# A nanobody against a YCII-related domain-containing protein from Paraburkholderia

Target: MNLSDSARLLLRQMLQKPLYVVVRVPNDMSRFDELIEDHLKWAIAAEGRGELFASGPFFDERGEPGTSGGMSILRATSIEEVQTILSDDPFIQEKVYTASIRKWLLMEGGITVNLRFADRSYTLE

Starting nanobody, numbered sequentially along the chain: EVQLVESGGGLVQAGGSLRLSCVASGITIGNSRMAWYRQPPGNERDWVATINRGSTRYADSVKGRFTVSRDNAKNTLYLQMNSLEPEDTATYYCWDDDNYIWGQGTLVTVSS

Co-folded model of the target and the binder:
Amino acid sequence: MNLSDSARLLLRQMLQKPLYVVVRVPNDMSRFDELIEDHLKWAIAAEGRGELFASGPFFDERGEPGTSGGMSILRATSIEEVQTILSDDPFIQEKVYTASIRKWLLMEGGITVNLRFADRSYTLE
Amino acid sequence: EVQLVESGGGLVQAGGSLRLSCVASGITIGNSRMAWYRQPPGNERDWVATINRGSTRYADSVKGRFTVSRDNAKNTLYLQMNSLEPEDTATYYCWDDDNYIWGQGTLVTVSS
Repeated sequence: MNLSDSARLLLRQMLQKPLYVVVRVPNDMSRFDELIEDHLKWAIAAEGRGELFASGPFFDERGEPGTSGGMSILRATSIEEVQTILSDDPFIQEKVYTASIRKWLLMEGGITVNLRFADRSYTLE
Repeated sequence: EVQLVESGGGLVQAGGSLRLSCVASGITIGNSRMAWYRQPPGNERDWVATINRGSTRYADSVKGRFTVSRDNAKNTLYLQMNSLEPEDTATYYCWDDDNYIWGQGTLVTVSS
């Protein structure tokens, strides 16, 4: 890859945080309703362990979320670690979804946090 | 200068134990995501264990035998290796995932 000096400078200024993108691909949806609560508990636990950077379902063609798979972005150091984290997810254990894993470099974007002291609230943008 | 320096490697008989240390200088490793990797002779570097804010994960091949921990007062990451097998022979590396720093490695040889 031949980058100009100005392009190299721009890239060096960016965050460059390696993460893992996990796409949940529908496989056998017959147990989805049975297992969704336990899947959500897995996600909350992974968040509490610092393993989950961001996560959520895809929308289907009718504009409804929840049953067309989803995406989780994980903090992990290797593909094998990602597989270990996913092994506790009931949707993966019971093959409701299969997992597609790609290493991803987070470079640009942002989030704004607005905090209000008067009512101890926040908003995210 | 920021450095991670591993120590504690050596020659050990199968069934034995070793404790590896990774001392950080130039940074504080307190809540960093830290990991151990190993590179067997002639092979790729493999993930062994991760510690993040007290949560730990282990490769299947070492689960139940190895324990990762840290001592913030000493700015040091540890790997306690028990029930060692010849397949554990490798150079072991410390990795700081927040700062993107590798240590230089320490050799562990497990003889049968």

All structures and binding outcomes here were predicted by computation, not measured.

## CDR2 and CDR3 around the target's loops

Round 1 changed Thr50 to Ile and Ser55 to Gly in CDR2, and Tyr100 to Gln in CDR3. Predicted affinity was badly compromised, and the variant could not be placed reliably. Thr50 had hydrogen-bonded to the target's Thr77 and Glu81, which isoleucine's side chain cannot do. Ser55 had rested against the target's Arg49, and Tyr100 had reached its Gln16 backbone and Pro18, so any of the three could have been responsible.

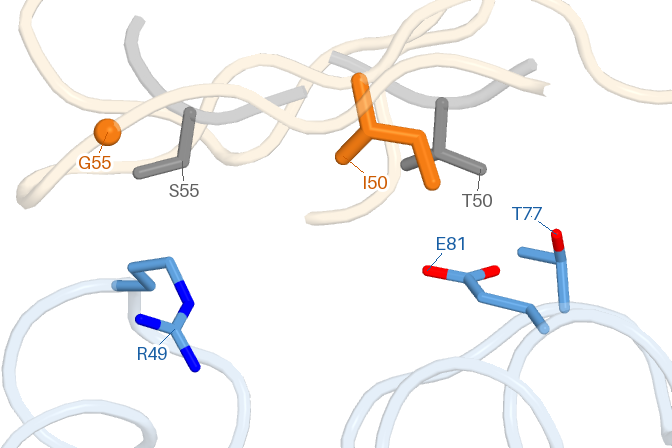
Thr50 to Ile and Ser55 to Gly near the target's Arg49, Thr77 and Glu81, with old side chains gray, new ones orange and target residues blue. Only one of the repeated predictions is pictured each time, with dashes for its possible hydrogen bonds; the text goes by what most predictions agree on, which may be fewer bonds.

Round 2 combined Ser55 to Asn, Arg57 to Lys and Tyr100 to Asn. Against the starting design, this variant showed a large predicted loss in affinity and no dependable binding mode. Arg57, in CDR2, had formed salt bridges with the target's Glu51 and Asp88. Lysine keeps the charge without the broad guanidinium group, though its effect was not isolated.

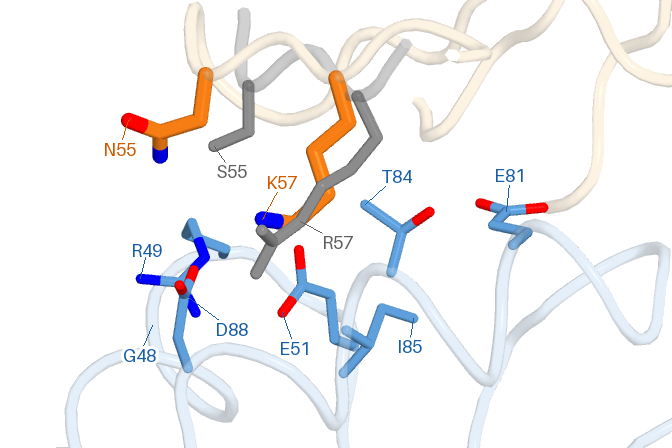
Arg57 to Lys and Ser55 to Asn near the target's Arg49, Glu51 and Asp88.

In round 3, as a result of Ser55 to Arg alone, predicted affinity fell. The small serine had sat against the target's Arg49, but the variant's placement was too uncertain to show what the longer, charged side chain did.

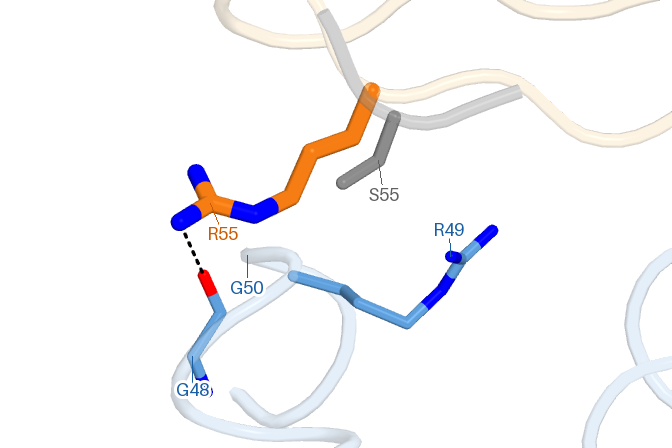
Ser55 to Arg beside the target's Gly48, Arg49 and Gly50.

Round 4 made Ser55 to Glu, Arg57 to Glu and, in CDR3, Trp95 to Thr. Predicted affinity was severely compromised, with no trustworthy complex. Glutamate at 57 would presumably repel the target's Glu51 and Asp88, while threonine would remove the ring that had lain against its Thr77.

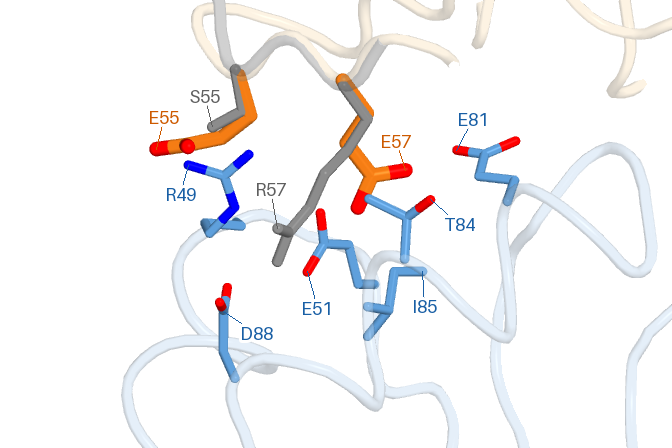
Arg57 to Glu and Ser55 to Glu, laid onto the earlier pose, near the target's Arg49, Glu51 and Asp88.

Round 5 changed Gly54 to Tyr in CDR2. This variant showed a predicted gain in affinity and became the running best. Glycine had made no steady contact, whereas tyrosine lay against the target's Arg49 and Gly50, probably helping by covering that loop with a flat ring. The binder's Ser55 also gained a hydrogen bond to the Arg49 backbone, although framework Tyr37 lost its packing against the target's Thr77.

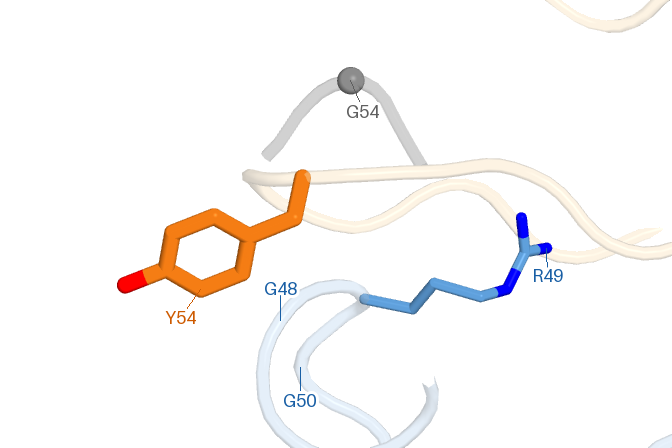
Gly54 to Tyr by the target's Arg49 and Gly50, with the old binder laid onto the new pose.

## CDR1, CDR2 and the contact with the target's Pro18

Round 6 introduced Arg33 to Glu in CDR1, with Asn52 to Gln and Ser55 to Asp in CDR2. As a result, much predicted affinity was lost, and no convincing pose emerged. Arg33 had hydrogen-bonded to the backbone of the target's Gly50, and Asn52 and Ser55 to that of its Arg49. Altering all three together may have spoiled the fit to this loop.

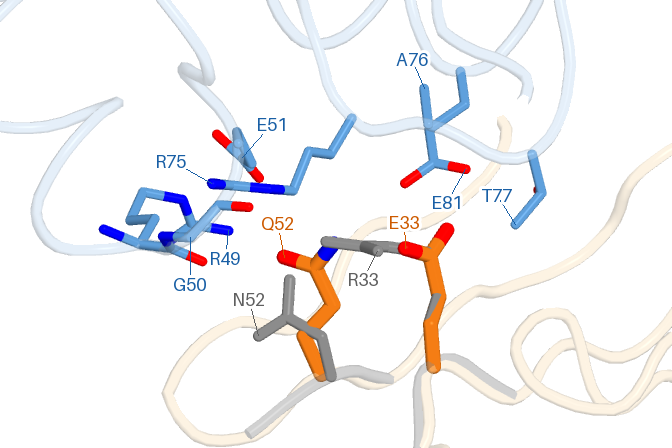
Arg33 to Glu and Asn52 to Gln, laid onto the earlier pose, near the target's Arg49, Gly50 and Arg75.

Round 7 changed Tyr100 to Glu. Predicted affinity improved, and the substitution joined Tyr54 in the running best. Tyrosine had leaned on Pro18, in a target strand, while glutamate only grazed it. The contacts did not explain the gain.

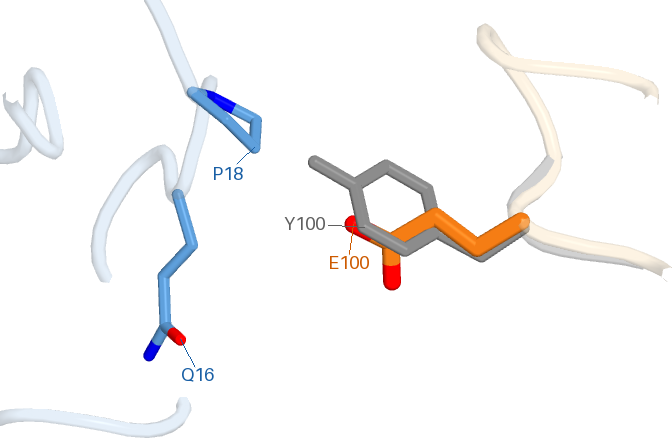
Tyr100 to Glu near the target's Gln16 and Pro18.

Round 8 combined Ser32 to Asn in CDR1 with Arg53 to Pro and Ser55 to Arg in CDR2. The variant showed a large predicted loss in affinity. Positions 32 and 53 had no steady target contact before or after. Arg55 formed salt bridges with the target's Glu51 and Glu81, but hydrogen bonds disappeared from binder positions 55 and 56 to the target's Arg49, and from Tyr37 to the target's Thr77 side chain.

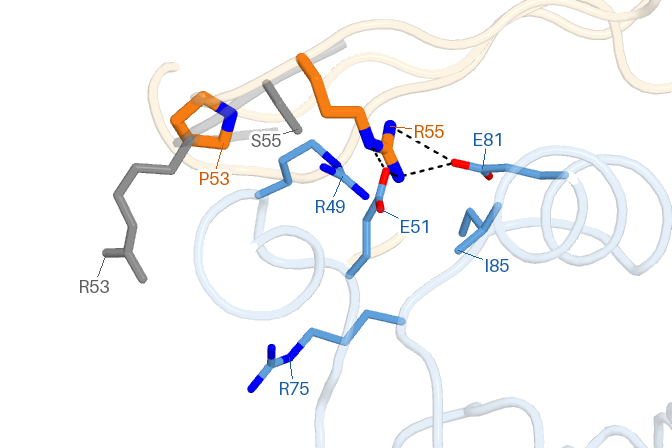
Ser55 to Arg and Arg53 to Pro near the target's Arg49, Glu51 and Glu81.

Round 9 made Ser55 to Arg alone, now alongside Tyr54 and Glu100. As a result, predicted affinity declined, though less than in round 8. The same salt bridges formed and the same hydrogen bonds went, as did Trp95's contact with the target's Thr77. In this setting, the new charge pairs apparently did not repay what was displaced.

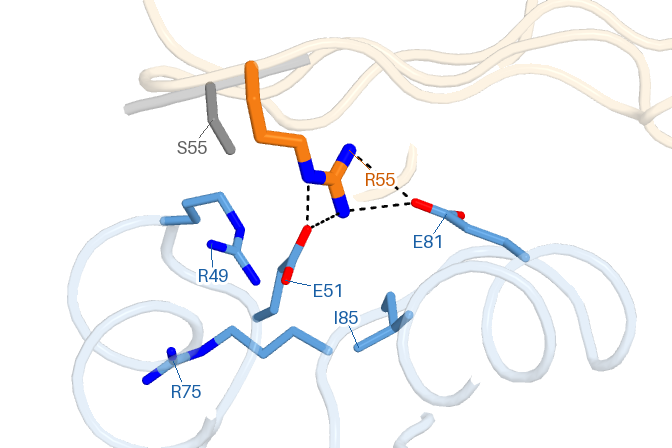
Ser55 to Arg among the target's Arg49, Glu51 and Glu81.

Round 10 made Arg33 to Asn, Arg57 to Thr and, in CDR3, Asp97 to Asn. Predicted affinity was heavily compromised, and the binder's position was unresolved. Threonine could hardly replace Arg57's salt bridges or its reach to the target's helical Thr84 and Ile85. However, Arg33 and Asp97 had both touched the target's Thr77, so the cause remained open.

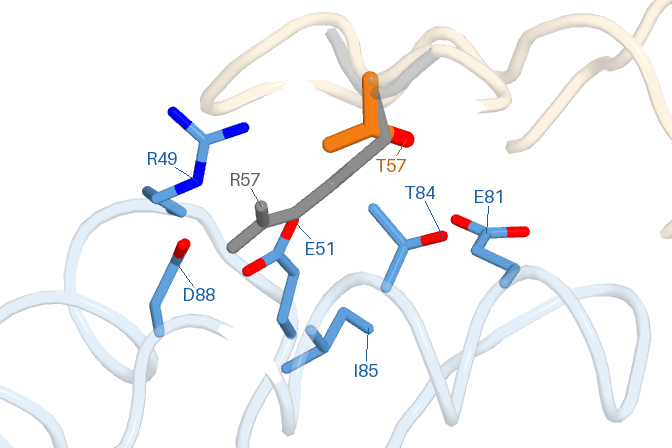
Arg57 to Thr, laid onto the earlier pose, near the target's Glu51, Thr84, Ile85 and Asp88.

## The edge of the target's Arg49 loop

Round 11 changed Tyr54 to Gln. The variant showed a steep predicted loss in affinity. Glutamine kept no steady hold on the target's Arg49 or Gly50, and a new salt bridge from the binder's Asp98 to the target's Lys17 did not compensate. This suggested that the ring supplied a surface that a flexible amide could not.

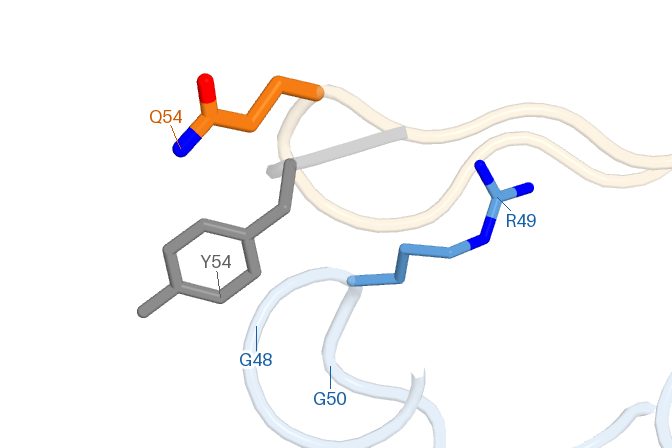
Tyr54 to Gln beside the target's Arg49 and Gly50.

Round 12 combined Tyr54 to Asp, Trp95 to Leu and Glu100 to Tyr. As a result, predicted affinity fell sharply. None of the new residues touched the target steadily, so position 54 lost the target's Arg49 and Gly50, and position 95 its Thr77. The binder's Asn52 gained a hydrogen bond to the target's Gly50 backbone, and Asp98 again paired with the target's Lys17, evidently to little avail.

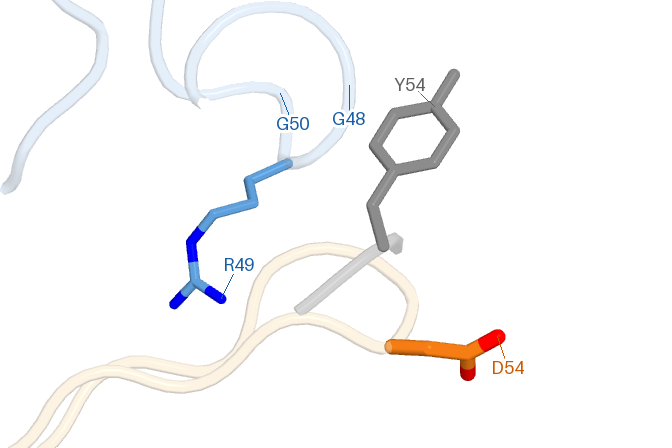
Tyr54 to Asp beside the target's Arg49 and Gly50.

Round 13 changed Ser55 to Trp. Predicted affinity was greatly compromised, and no pose could be trusted. Serine had hydrogen-bonded to the target's Arg49 backbone, and a rigid indole may not fit a site that could accommodate flexible arginine.

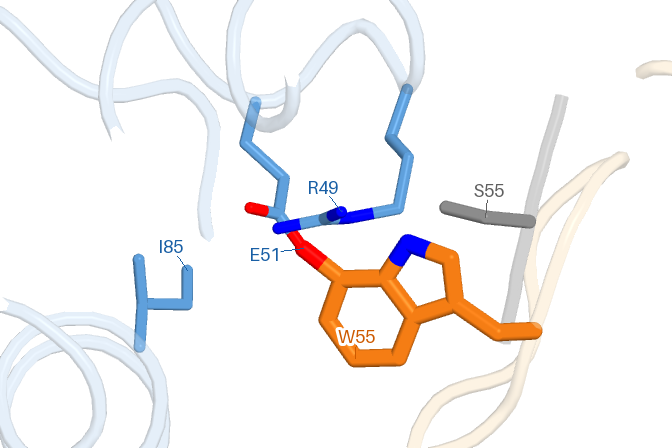
Ser55 to Trp near the target's Arg49, Glu51 and Ile85.

## Facing the target's Arg75, Thr77 and Glu81

Round 14 made Gly30 to Ser and Arg33 to Phe in CDR1, plus Ser55 to Ala. The variant showed a predicted loss in affinity. Position 30 stayed out of steady contact. Phe33 lay along the target's Arg75, Ala76 and Thr77, removing a positive charge near Arg75 but giving up the hydrogen bond to its Gly50. Ala55 still touched the target's Arg49 but lost serine's hydrogen bond. Those missing bonds may have outweighed the charge relief.

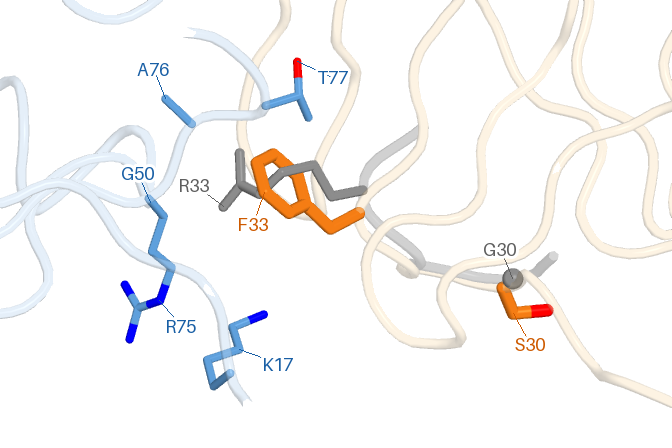
Arg33 to Phe and Gly30 to Ser near the target's Gly50, Arg75 and Thr77.

Round 15 combined Arg33 to Trp, Arg53 to Pro and Ser55 to Arg. As a result, predicted affinity rose, and all three entered the running best. Trp33 gave up arginine's hydrogen bond but spread across the target's Gly50, Glu51 and Arg75, and the binder's Asp97 and Asp98 gained salt bridges to that Arg75. Pro53 made no steady contact. Arg55 again bridged the target's Glu51 and Glu81, with the same hydrogen bonds lost as in round 8, while Tyr54 slipped off the target's Gly50.

Round 8 had also carried Pro53 and Arg55, which hinted that Trp33 mattered, perhaps by freeing the target's Arg75 for the aspartates. Those variants also differed at position 32, however, so no single substitution could be credited.

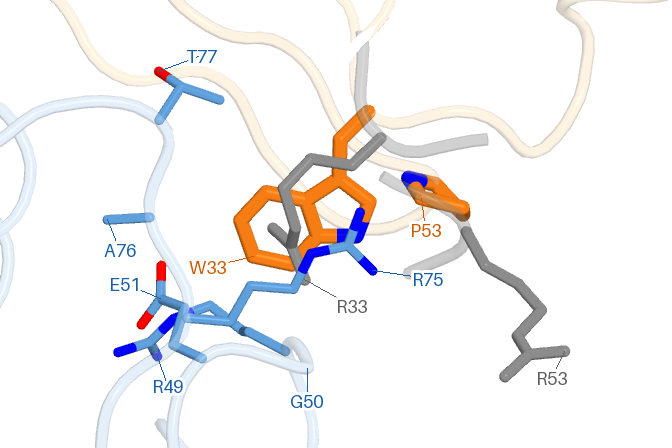
Arg33 to Trp and Arg53 to Pro near the target's Gly50, Glu51 and Arg75.

Round 16 changed Thr50 to Val. Predicted affinity was severely compromised. Valine, nearly the same shape, still touched the target's Thr77 and Glu81 but hydrogen-bonded to neither, which pointed to the hydroxyl as the important feature. The binder's Trp47 and Arg57 also lost contact with the target's Thr84.

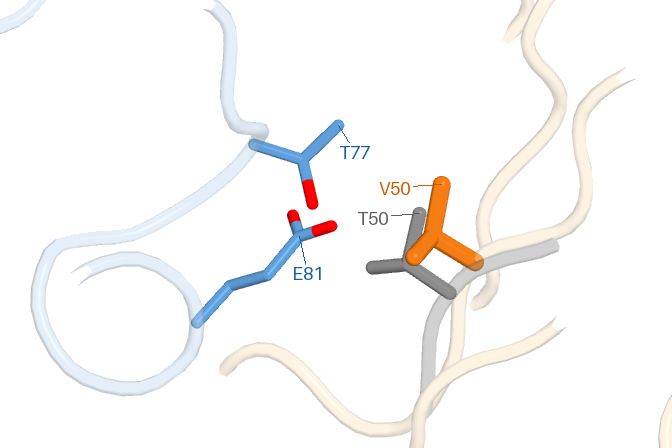
Thr50 to Val against the target's Thr77 and Glu81.

## The whole interface

The best design overall came from round 15, with a confidently modelled interface and far better predicted binding than the start. It carried Arg33 to Trp, Arg53 to Pro, Gly54 to Tyr, Ser55 to Arg and Tyr100 to Glu.

Final nanobody: EVQLVESGGGLVQAGGSLRLSCVASGITIGNSWMAWYRQPPGNERDWVATINPYRTRYADSVKGRFTVSRDNAKNTLYLQMNSLEPEDTATYYCWDDDNEIWGQGTLVTVSS

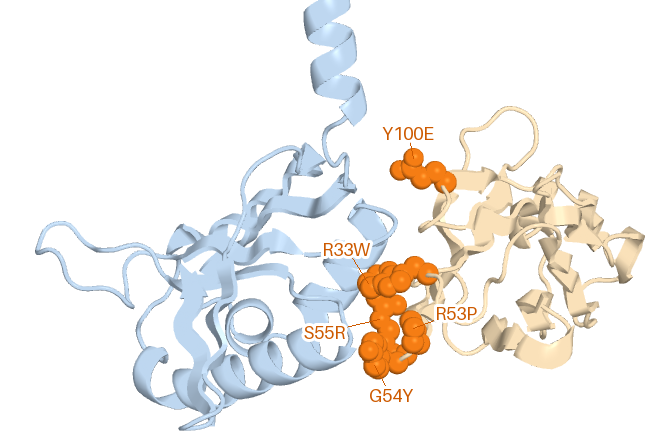
The final complex, with the target pale blue, the binder pale orange and side chains that differ from the start as orange spheres.

The predictions favored a hydroxyl at binder position 50, bonding to the target's Thr77 and Glu81, with framework Tyr37 and Trp47 also hydrogen-bonding to Thr77. At the target's Arg49, they favored an aromatic ring at 54, beside Asn52's hydrogen bond to the target backbone. Arg57 bridged the target's Glu51 and Asp88, and every variant replacing it fared far worse, although each carried other changes.

Trp33 and Arg55 were favored as a set with Pro53, leaving Asp97 and Asp98 paired with the target's Arg75. Glutamate was preferred to tyrosine at 100, for unclear reasons. The predictions argued against a purely hydrophobic side chain at 50, glutamine or aspartate at 54, tryptophan at 55, and arginine at 55 introduced by itself.